An exposed tryptophan on a beta strand is the most distinctive residue of this site on a PilZ domain-containing protein from Gammaproteobacteria. The binder is a nanobody of 123 residues.

Target sequence: MKDQRQFLRKALHCTVSIFDENQKSVGVMADYSDTGIMIASYQAIAVNQTFHFSMIDLPGNSGTKRSGRIEVQSAWCDKINTTQFGTGFRLLKADDSAKQMFQSYDAAQ

Starting nanobody: QVQLVETGGGLVQAGGSLRLSCVASGGTSSIFEVGWFRQAPGKERDFVAGIFLRLGNTYYQDSVKGRFTISRDNAKNTVYLQMNSLKPEDTAVYYCKARTADEYGLYEPSNVWGRGTLVTVSS

Predicted complex (target, then binder):
Amino acid sequence: MKDQRQFLRKALHCTVSIFDENQKSVGVMADYSDTGIMIASYQAIAVNQTFHFSMIDLPGNSGTKRSGRIEVQSAWCDKINTTQFGTGFRLLKADDSAKQMFQSYDAAQ
Amino acid sequence: QVQLVETGGGLVQAGGSLRLSCVASGGTSSIFEVGWFRQAPGKERDFVAGIFLRLGNTYYQDSVKGRFTISRDNAKNTVYLQMNSLKPEDTAVYYCKARTADEYGLYEPSNVWGRGTLVTVSS
């Protein structure tokens, strides 16, 4: 891996909240890649299971909430601090809205 | 290998302020979260504050909310902990911790700890 003396690309300015099929809060997206996402949550998430989540954000400059649906499969879950768990997921599917949201995060780099 | 160096600790009077820095080097693009922890003598290491570097989400232990602020400067590979309104019970060795991942969603991340910096708050 290349040492660039920078953490990551330019930070995003919005929170991406994650909700389950019952519209209950699961947590927030902590990171993402082409193939997966990581969610920070206050409850542990079962691993090796498929979930259907909604992504909701409020981009800093637009003032308009966006919503997109994703299908993910949990791969690991561990405690990341005293109150929160981190869970890694493989991204299986994303609807058009979610794809546009991901594309906008990349463009903000 | 990711390495973390904490600086900014020292002796301060109650009510005072300190700013801690955690500077990361080596493989820093793999770091997705940095947290501050503290360990008082005879106690377990406790979480203080954390930040997810890409999306900027911050989290705090209840006892420090409103007094401590975690922030980042991704260009400098540095995470800060601004500590205001310090109390004697804030006395501890403060450690930063980085969590790293190669591929998100596929492999369990690794933890890296710094060596710590001592903060002493006198009455």

All structures and outcomes here are computed, with each effect judged at a predicted interface rather than measured. Numbering runs sequentially along each chain, not by an antibody scheme. Each step edits the current lead, initially the starting nanobody.

## Step 1: Ser29 and Tyr59

Should serine 29 to threonine and tyrosine 59 to asparagine be made, recognition of the target is predicted to stay about the same. In CDR1, Ser29 only grazes target Gln6, Phe7 and Leu8, while Tyr59 in CDR2 rests on target Gln84. The variant cannot be placed reliably, so its contacts offer no explanation. Neither edit is kept.

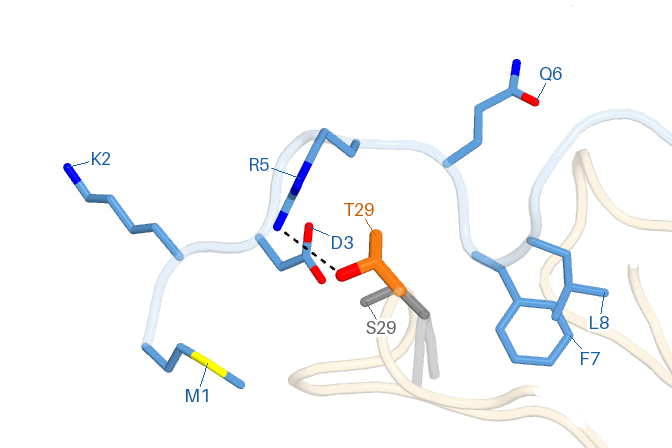
Serine 29 to threonine near target Gln6, Phe7 and Leu8, with the old side chain gray, the new one orange and target residues blue. In every panel, a dashed line is a polar contact in that particular model; only those that persist from model to model count as bonds in the text.

## Step 2: Arg54 and Gly105

With arginine 54 to tyrosine and glycine 105 to methionine, the modelled interaction loses strength against the current lead. Arg54 in CDR2 forms a salt bridge with target Asp106 and a hydrogen bond with Tyr32, whereas Gly105 in CDR3 hardly meets the target. Losing the charge may matter, but the pose is uncertain and either edit could be responsible. Both are dropped.

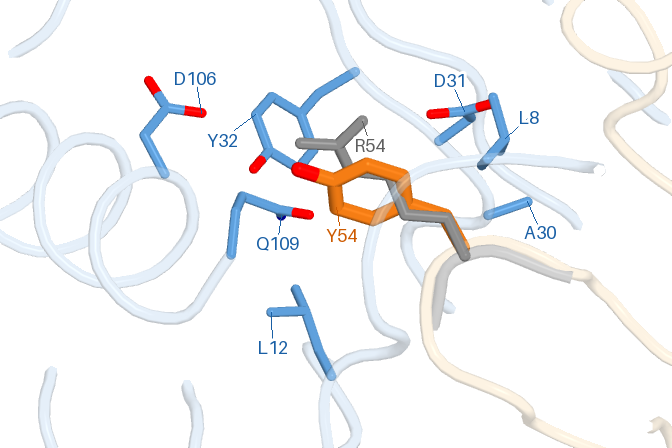
Arginine 54 to tyrosine, laid onto the earlier pose near target Asp31, Tyr32 and Asp106.

## Step 3: Tyr104 and Glu108

Tyrosine 104 to glycine and glutamate 108 to aspartate are together expected to weaken binding. In CDR3, Tyr104 hydrogen-bonds to target Asp31 and lies against Tyr32, Ser33 and Met38, while Glu108 leans on target Trp76. Shortening both probably removes useful surface, though no dependable pose confirms this. The lead stands.

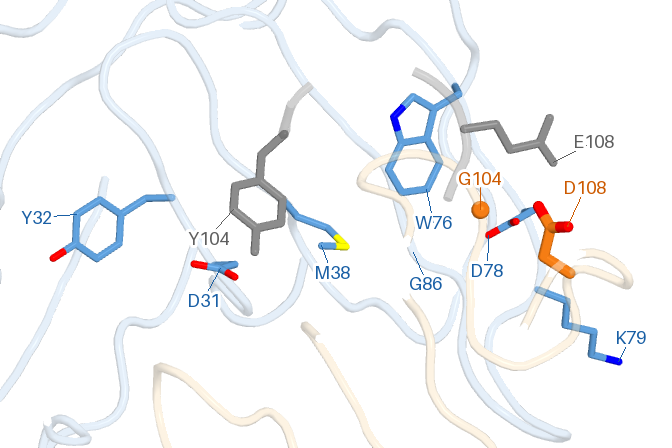
Tyrosine 104 to glycine and glutamate 108 to aspartate, laid onto the earlier pose near target Asp31, Met38 and Trp76.

## Step 4: Leu55 and Tyr59

The variant with leucine 55 to phenylalanine and tyrosine 59 to phenylalanine is predicted to associate far more readily than the current lead. Leu55 in CDR2 covers target Leu12, Met29 and Ala30; the ring also reaches Cys14, Val16, Tyr32 and Tyr105, apparently filling a hydrophobic pocket. Phe59 keeps target Gln84 and adds Ile80, a nonpolar neighbor that may suit a ring without a hydroxyl.

Nearby, binder Arg54 gives up target Asp106 and now hydrogen-bonds to Gln109 and the Tyr32 backbone. The edits share the credit, and both enter the new lead.

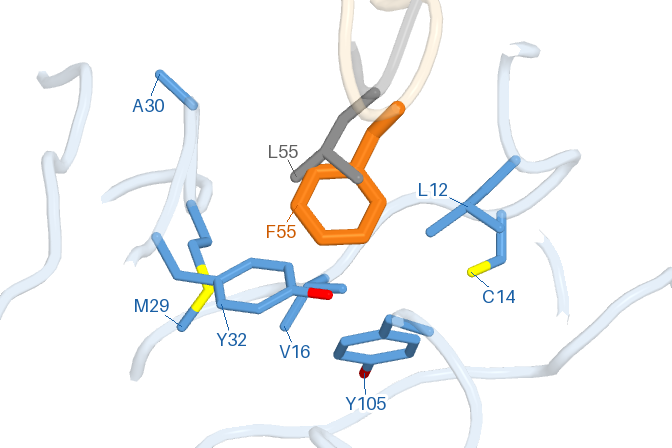
Leucine 55 to phenylalanine among target Leu12, Cys14, Val16, Met29 and Tyr32.

## Step 5: Glu108

Should glutamate 108 to aspartate be made alone, predicted recognition deteriorates sharply. Aspartate keeps the charge but is a methylene shorter, and it only brushes target Trp76. Binder Tyr104 also loses its hydrogen bond to target Asp31 as CDR3 contacts rearrange. Reach seems to matter here, and Glu108 stays.

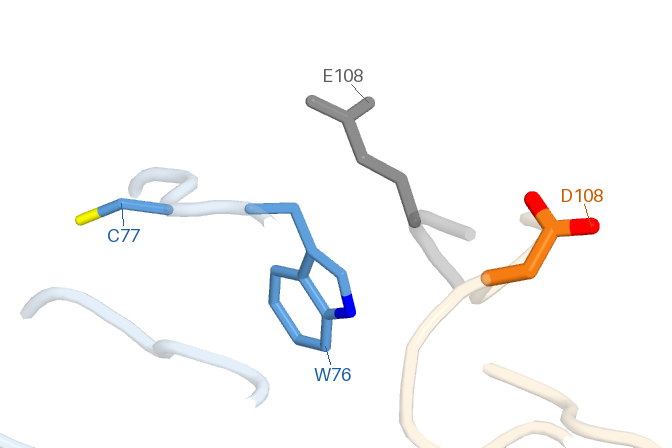
Glutamate 108 to aspartate beside target Trp76 and Cys77.

## Step 6: Asn57

With asparagine 57 to leucine, the computed interaction roughly keeps the strength of the current lead. This CDR2 position trades a hydrogen bond to target Thr15 for packing on Val28. The polar loss and nonpolar gain may cancel, and the edit is not carried forward.

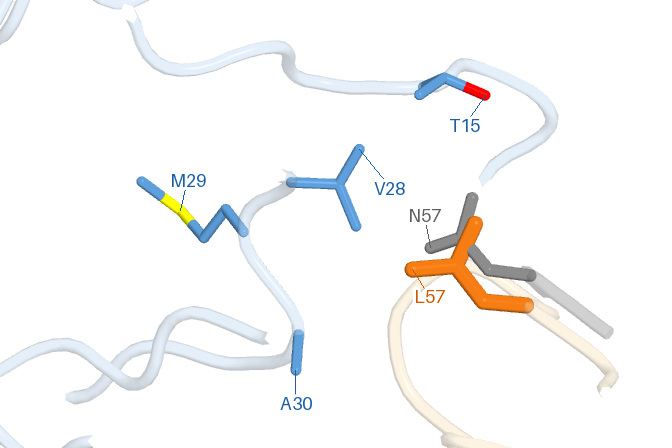
Asparagine 57 to leucine near target Thr15 and Val28.

## Step 7: Phe52 and Pro109

Phenylalanine 52 to glutamate and proline 109 to lysine are expected to weaken binding greatly. Phe52 in CDR2 sits on target Ala30, Met38, Ala40 and Ile80, and Pro109 in CDR3 sits on target Trp76. Both edits bring charge to nonpolar contacts, a plausible cost, although the variant has no trustworthy pose. Neither is retained.

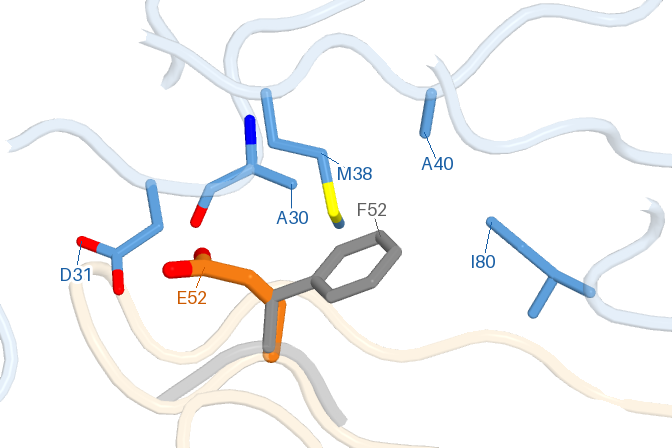
Phenylalanine 52 to glutamate, laid onto the earlier pose near target Ala30, Met38, Ala40 and Ile80.

## Step 8: Ile31 and Phe55

Carrying isoleucine 31 to tryptophan and phenylalanine 55 to isoleucine, the nanobody is predicted to associate much less readily. Trp31 in CDR1 meets target Phe7 as isoleucine does. Ile55, however, holds only target Met29 and Ala30, leaving the rest of the pocket. That retreat is the likelier cause, though it is not isolated. The lead is unchanged.

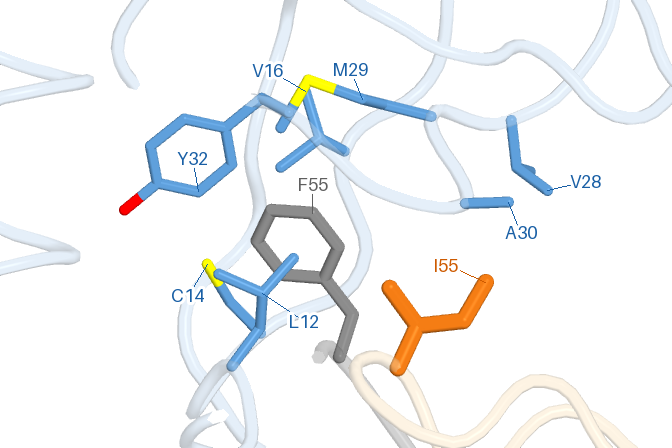
Phenylalanine 55 to isoleucine among target Leu12, Cys14, Val16, Met29 and Ala30.

## Step 9: Ser29

Should serine 29 to leucine be made, recognition is predicted to fall steeply. Ser29 merely skims target Gln6, Phe7 and Arg9, and the variant's placement is unresolved, so contacts do not explain the loss. Since threonine appears tolerated in step 1, leucine may be too bulky or too nonpolar. Serine stays.

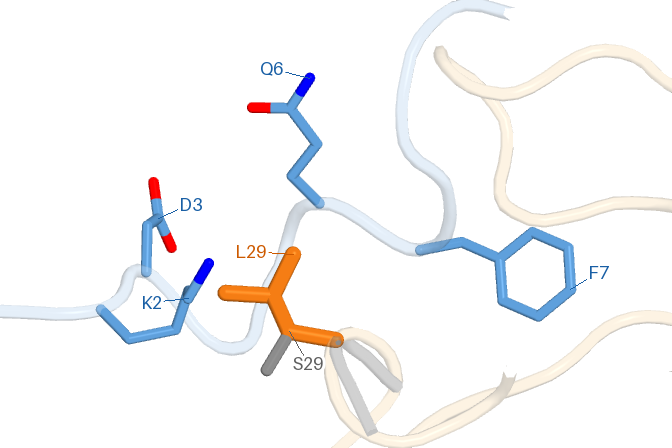
Serine 29 to leucine, laid onto the earlier pose near target Gln6 and Phe7.

## Step 10: Leu53 and Arg54

With leucine 53 to isoleucine and arginine 54 to leucine, the modelled interaction is far weaker than the current lead's. Leu53 in CDR2 touches target Leu8. In this lead, Arg54 forms a salt bridge with target Asp31 and a hydrogen bond with Gln109, which a leucine side chain cannot supply. No reliable pose emerges to separate the effects, and both edits are discarded.

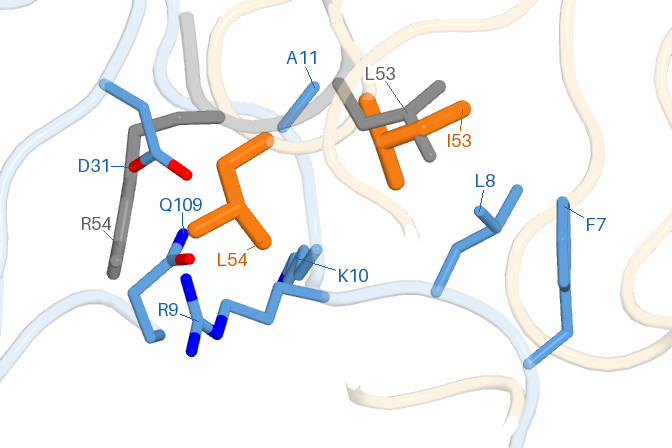
Arginine 54 to leucine and leucine 53 to isoleucine, laid onto the earlier pose near target Leu8, Asp31 and Gln109.

## Step 11: Phe52 and Phe55

Phenylalanine 52 to lysine and phenylalanine 55 to isoleucine are expected to reduce binding severely. Together they remove the CDR2 rings covering the target's nonpolar stretch from Leu12 to Met38 and Ile80. The pose is doubtful, and Ile55 also features in the loss at step 8, so lysine's own cost is unknown. Both rings stay.

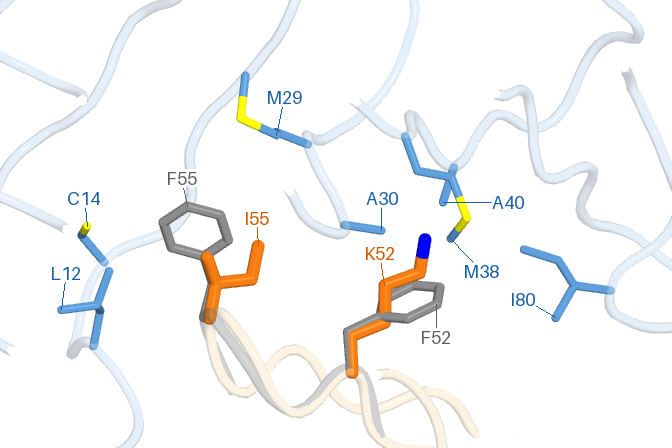
Phenylalanine 55 to isoleucine and phenylalanine 52 to lysine, laid onto the earlier pose near target Leu12, Met29, Met38 and Ile80.

## Step 12: Leu106

The leucine 106 to proline variant is predicted to associate far less readily than the current lead. Leu106 in CDR3 makes only glancing contact with target Ala75 and Trp76, and proline keeps just Ala75, too small a change to explain the result. Proline may instead distort the loop, as the lost hydrogen bond from binder Glu103 to target Thr35 suggests. It is not adopted.

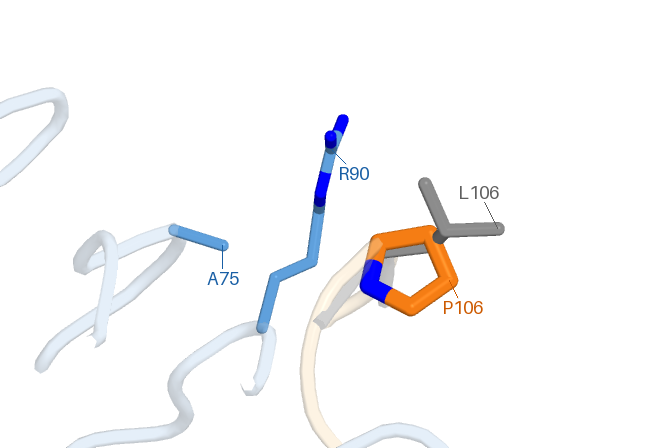
Leucine 106 to proline near target Ala75 and Arg90.

## Step 13: Leu53 and Arg99

Should leucine 53 to arginine and arginine 99 to phenylalanine be made, computed recognition worsens greatly. Arg53 gains a salt bridge with target Asp31, but Phe99 in CDR3 forfeits the one to target Asp78 and scarcely reaches Ile80. The pose shifts, and binder Arg54 loses its backbone hydrogen bond with target Leu12. The new ion pair apparently cannot offset these losses, and the lead stands.

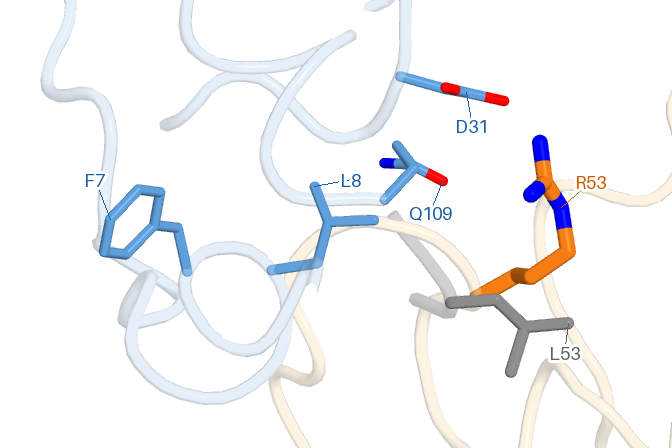
Leucine 53 to arginine near target Phe7, Leu8 and Asp31.

## Step 14: Thr100 and Tyr104

With threonine 100 to proline and tyrosine 104 to arginine, the predicted interaction loses much of its strength. Position 100 in CDR3 has no lasting target contact in either form. Arg104 gives up the tyrosine's hydrogen bond to target Asp31 and its packing around Tyr32 and Met38, making only a backbone hydrogen bond to Thr35 in a shifted pose. The missing ring or a proline-constrained loop could be the cause. Neither edit is kept.

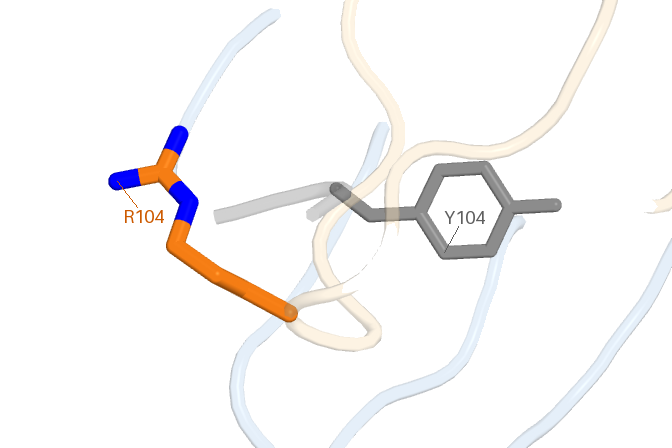
Tyrosine 104 to arginine, with the old binder laid onto the new pose and no target residue close enough to be drawn.

## Step 15: Arg54

Arginine 54 to phenylalanine is expected to weaken binding drastically. It removes a positive charge close to target Arg9, but also the side-chain bonds to target Asp31, Tyr32 and Gln109. Although the new pose is uncertain, this single edit suggests that those polar bonds outweigh any repulsion. Arg54 remains.

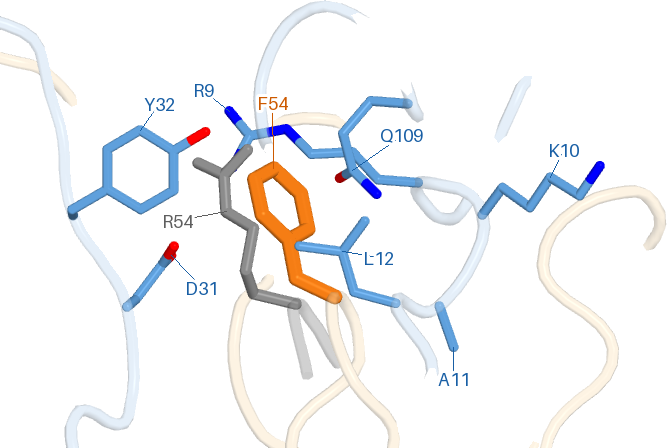
Arginine 54 to phenylalanine, laid onto the earlier pose near target Arg9, Asp31, Tyr32 and Gln109.

## Step 16: Gly105

The glycine 105 to arginine variant is predicted to associate more readily than the current lead. Glycine grazes target Ala75, Phe89 and Arg90, and arginine only grazes Thr35, so direct contact does not explain the gain. The pose shifts: binder Phe47 gains target Ile80, the backbone of binder Tyr60 bonds to target Asn81, and binder Arg99 settles on target Trp76, while binder Phe52 leaves target Ala40. The benefit may come from this reseating, and the edit is kept.

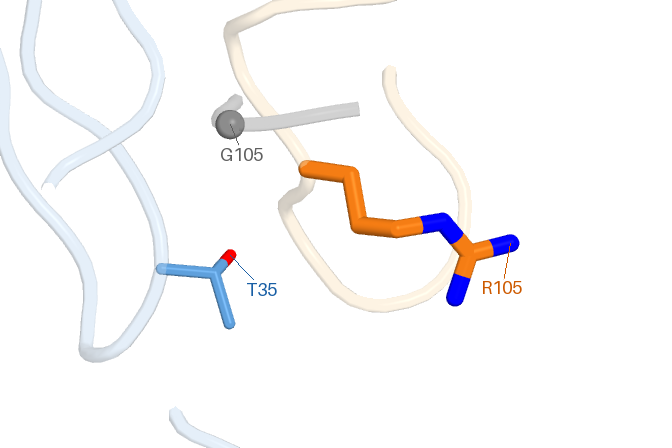
Glycine 105 to arginine near target Thr35, with the old binder laid onto the new pose.

## The resulting design

The best design overall combines leucine 55 to phenylalanine, tyrosine 59 to phenylalanine and glycine 105 to arginine. It is predicted to bind far better than the starting nanobody, with a confidently modelled interface.

Final nanobody: QVQLVETGGGLVQAGGSLRLSCVASGGTSSIFEVGWFRQAPGKERDFVAGIFLRFGNTFYQDSVKGRFTISRDNAKNTVYLQMNSLKPEDTAVYYCKARTADEYRLYEPSNVWGRGTLVTVSS

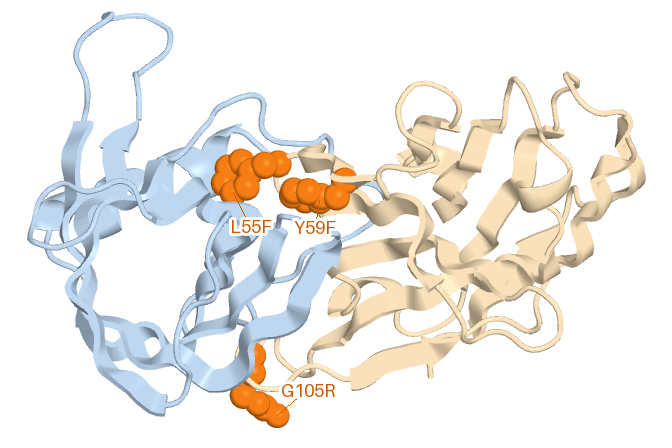
The whole final complex, with the target pale blue, the binder pale orange and side chains that differ from the start as orange spheres.

## What the target wants

The predictions favor aromatic CDR2 side chains on the target's nonpolar face: Phe55 in the pocket around Leu12, Cys14 and Val16, Phe52 over Ala30, Met38 and Ile80, and Phe59 against Ile80 and Gln84. Target Phe7 is surrounded by CDR1 and framework residues, including Ala24, Ile31 and Val79.

The polar positions favor specific partners: binder Arg54 for target Asp31 and Gln109, binder Tyr104 for Asp31, and binder Arg99 for target Asp78. Target Trp76 takes packing from binder Arg99 and Pro109 and a backbone hydrogen bond from Leu106. Arginine is favored at binder position 105, probably for its effect on the pose.

Single edits argue against phenylalanine at binder position 54, leucine at 29, proline at 106 and aspartate at 108. Paired edits, with less certainty, argue against charge at 52, isoleucine at 55, and removing Arg99 or the Tyr104 ring.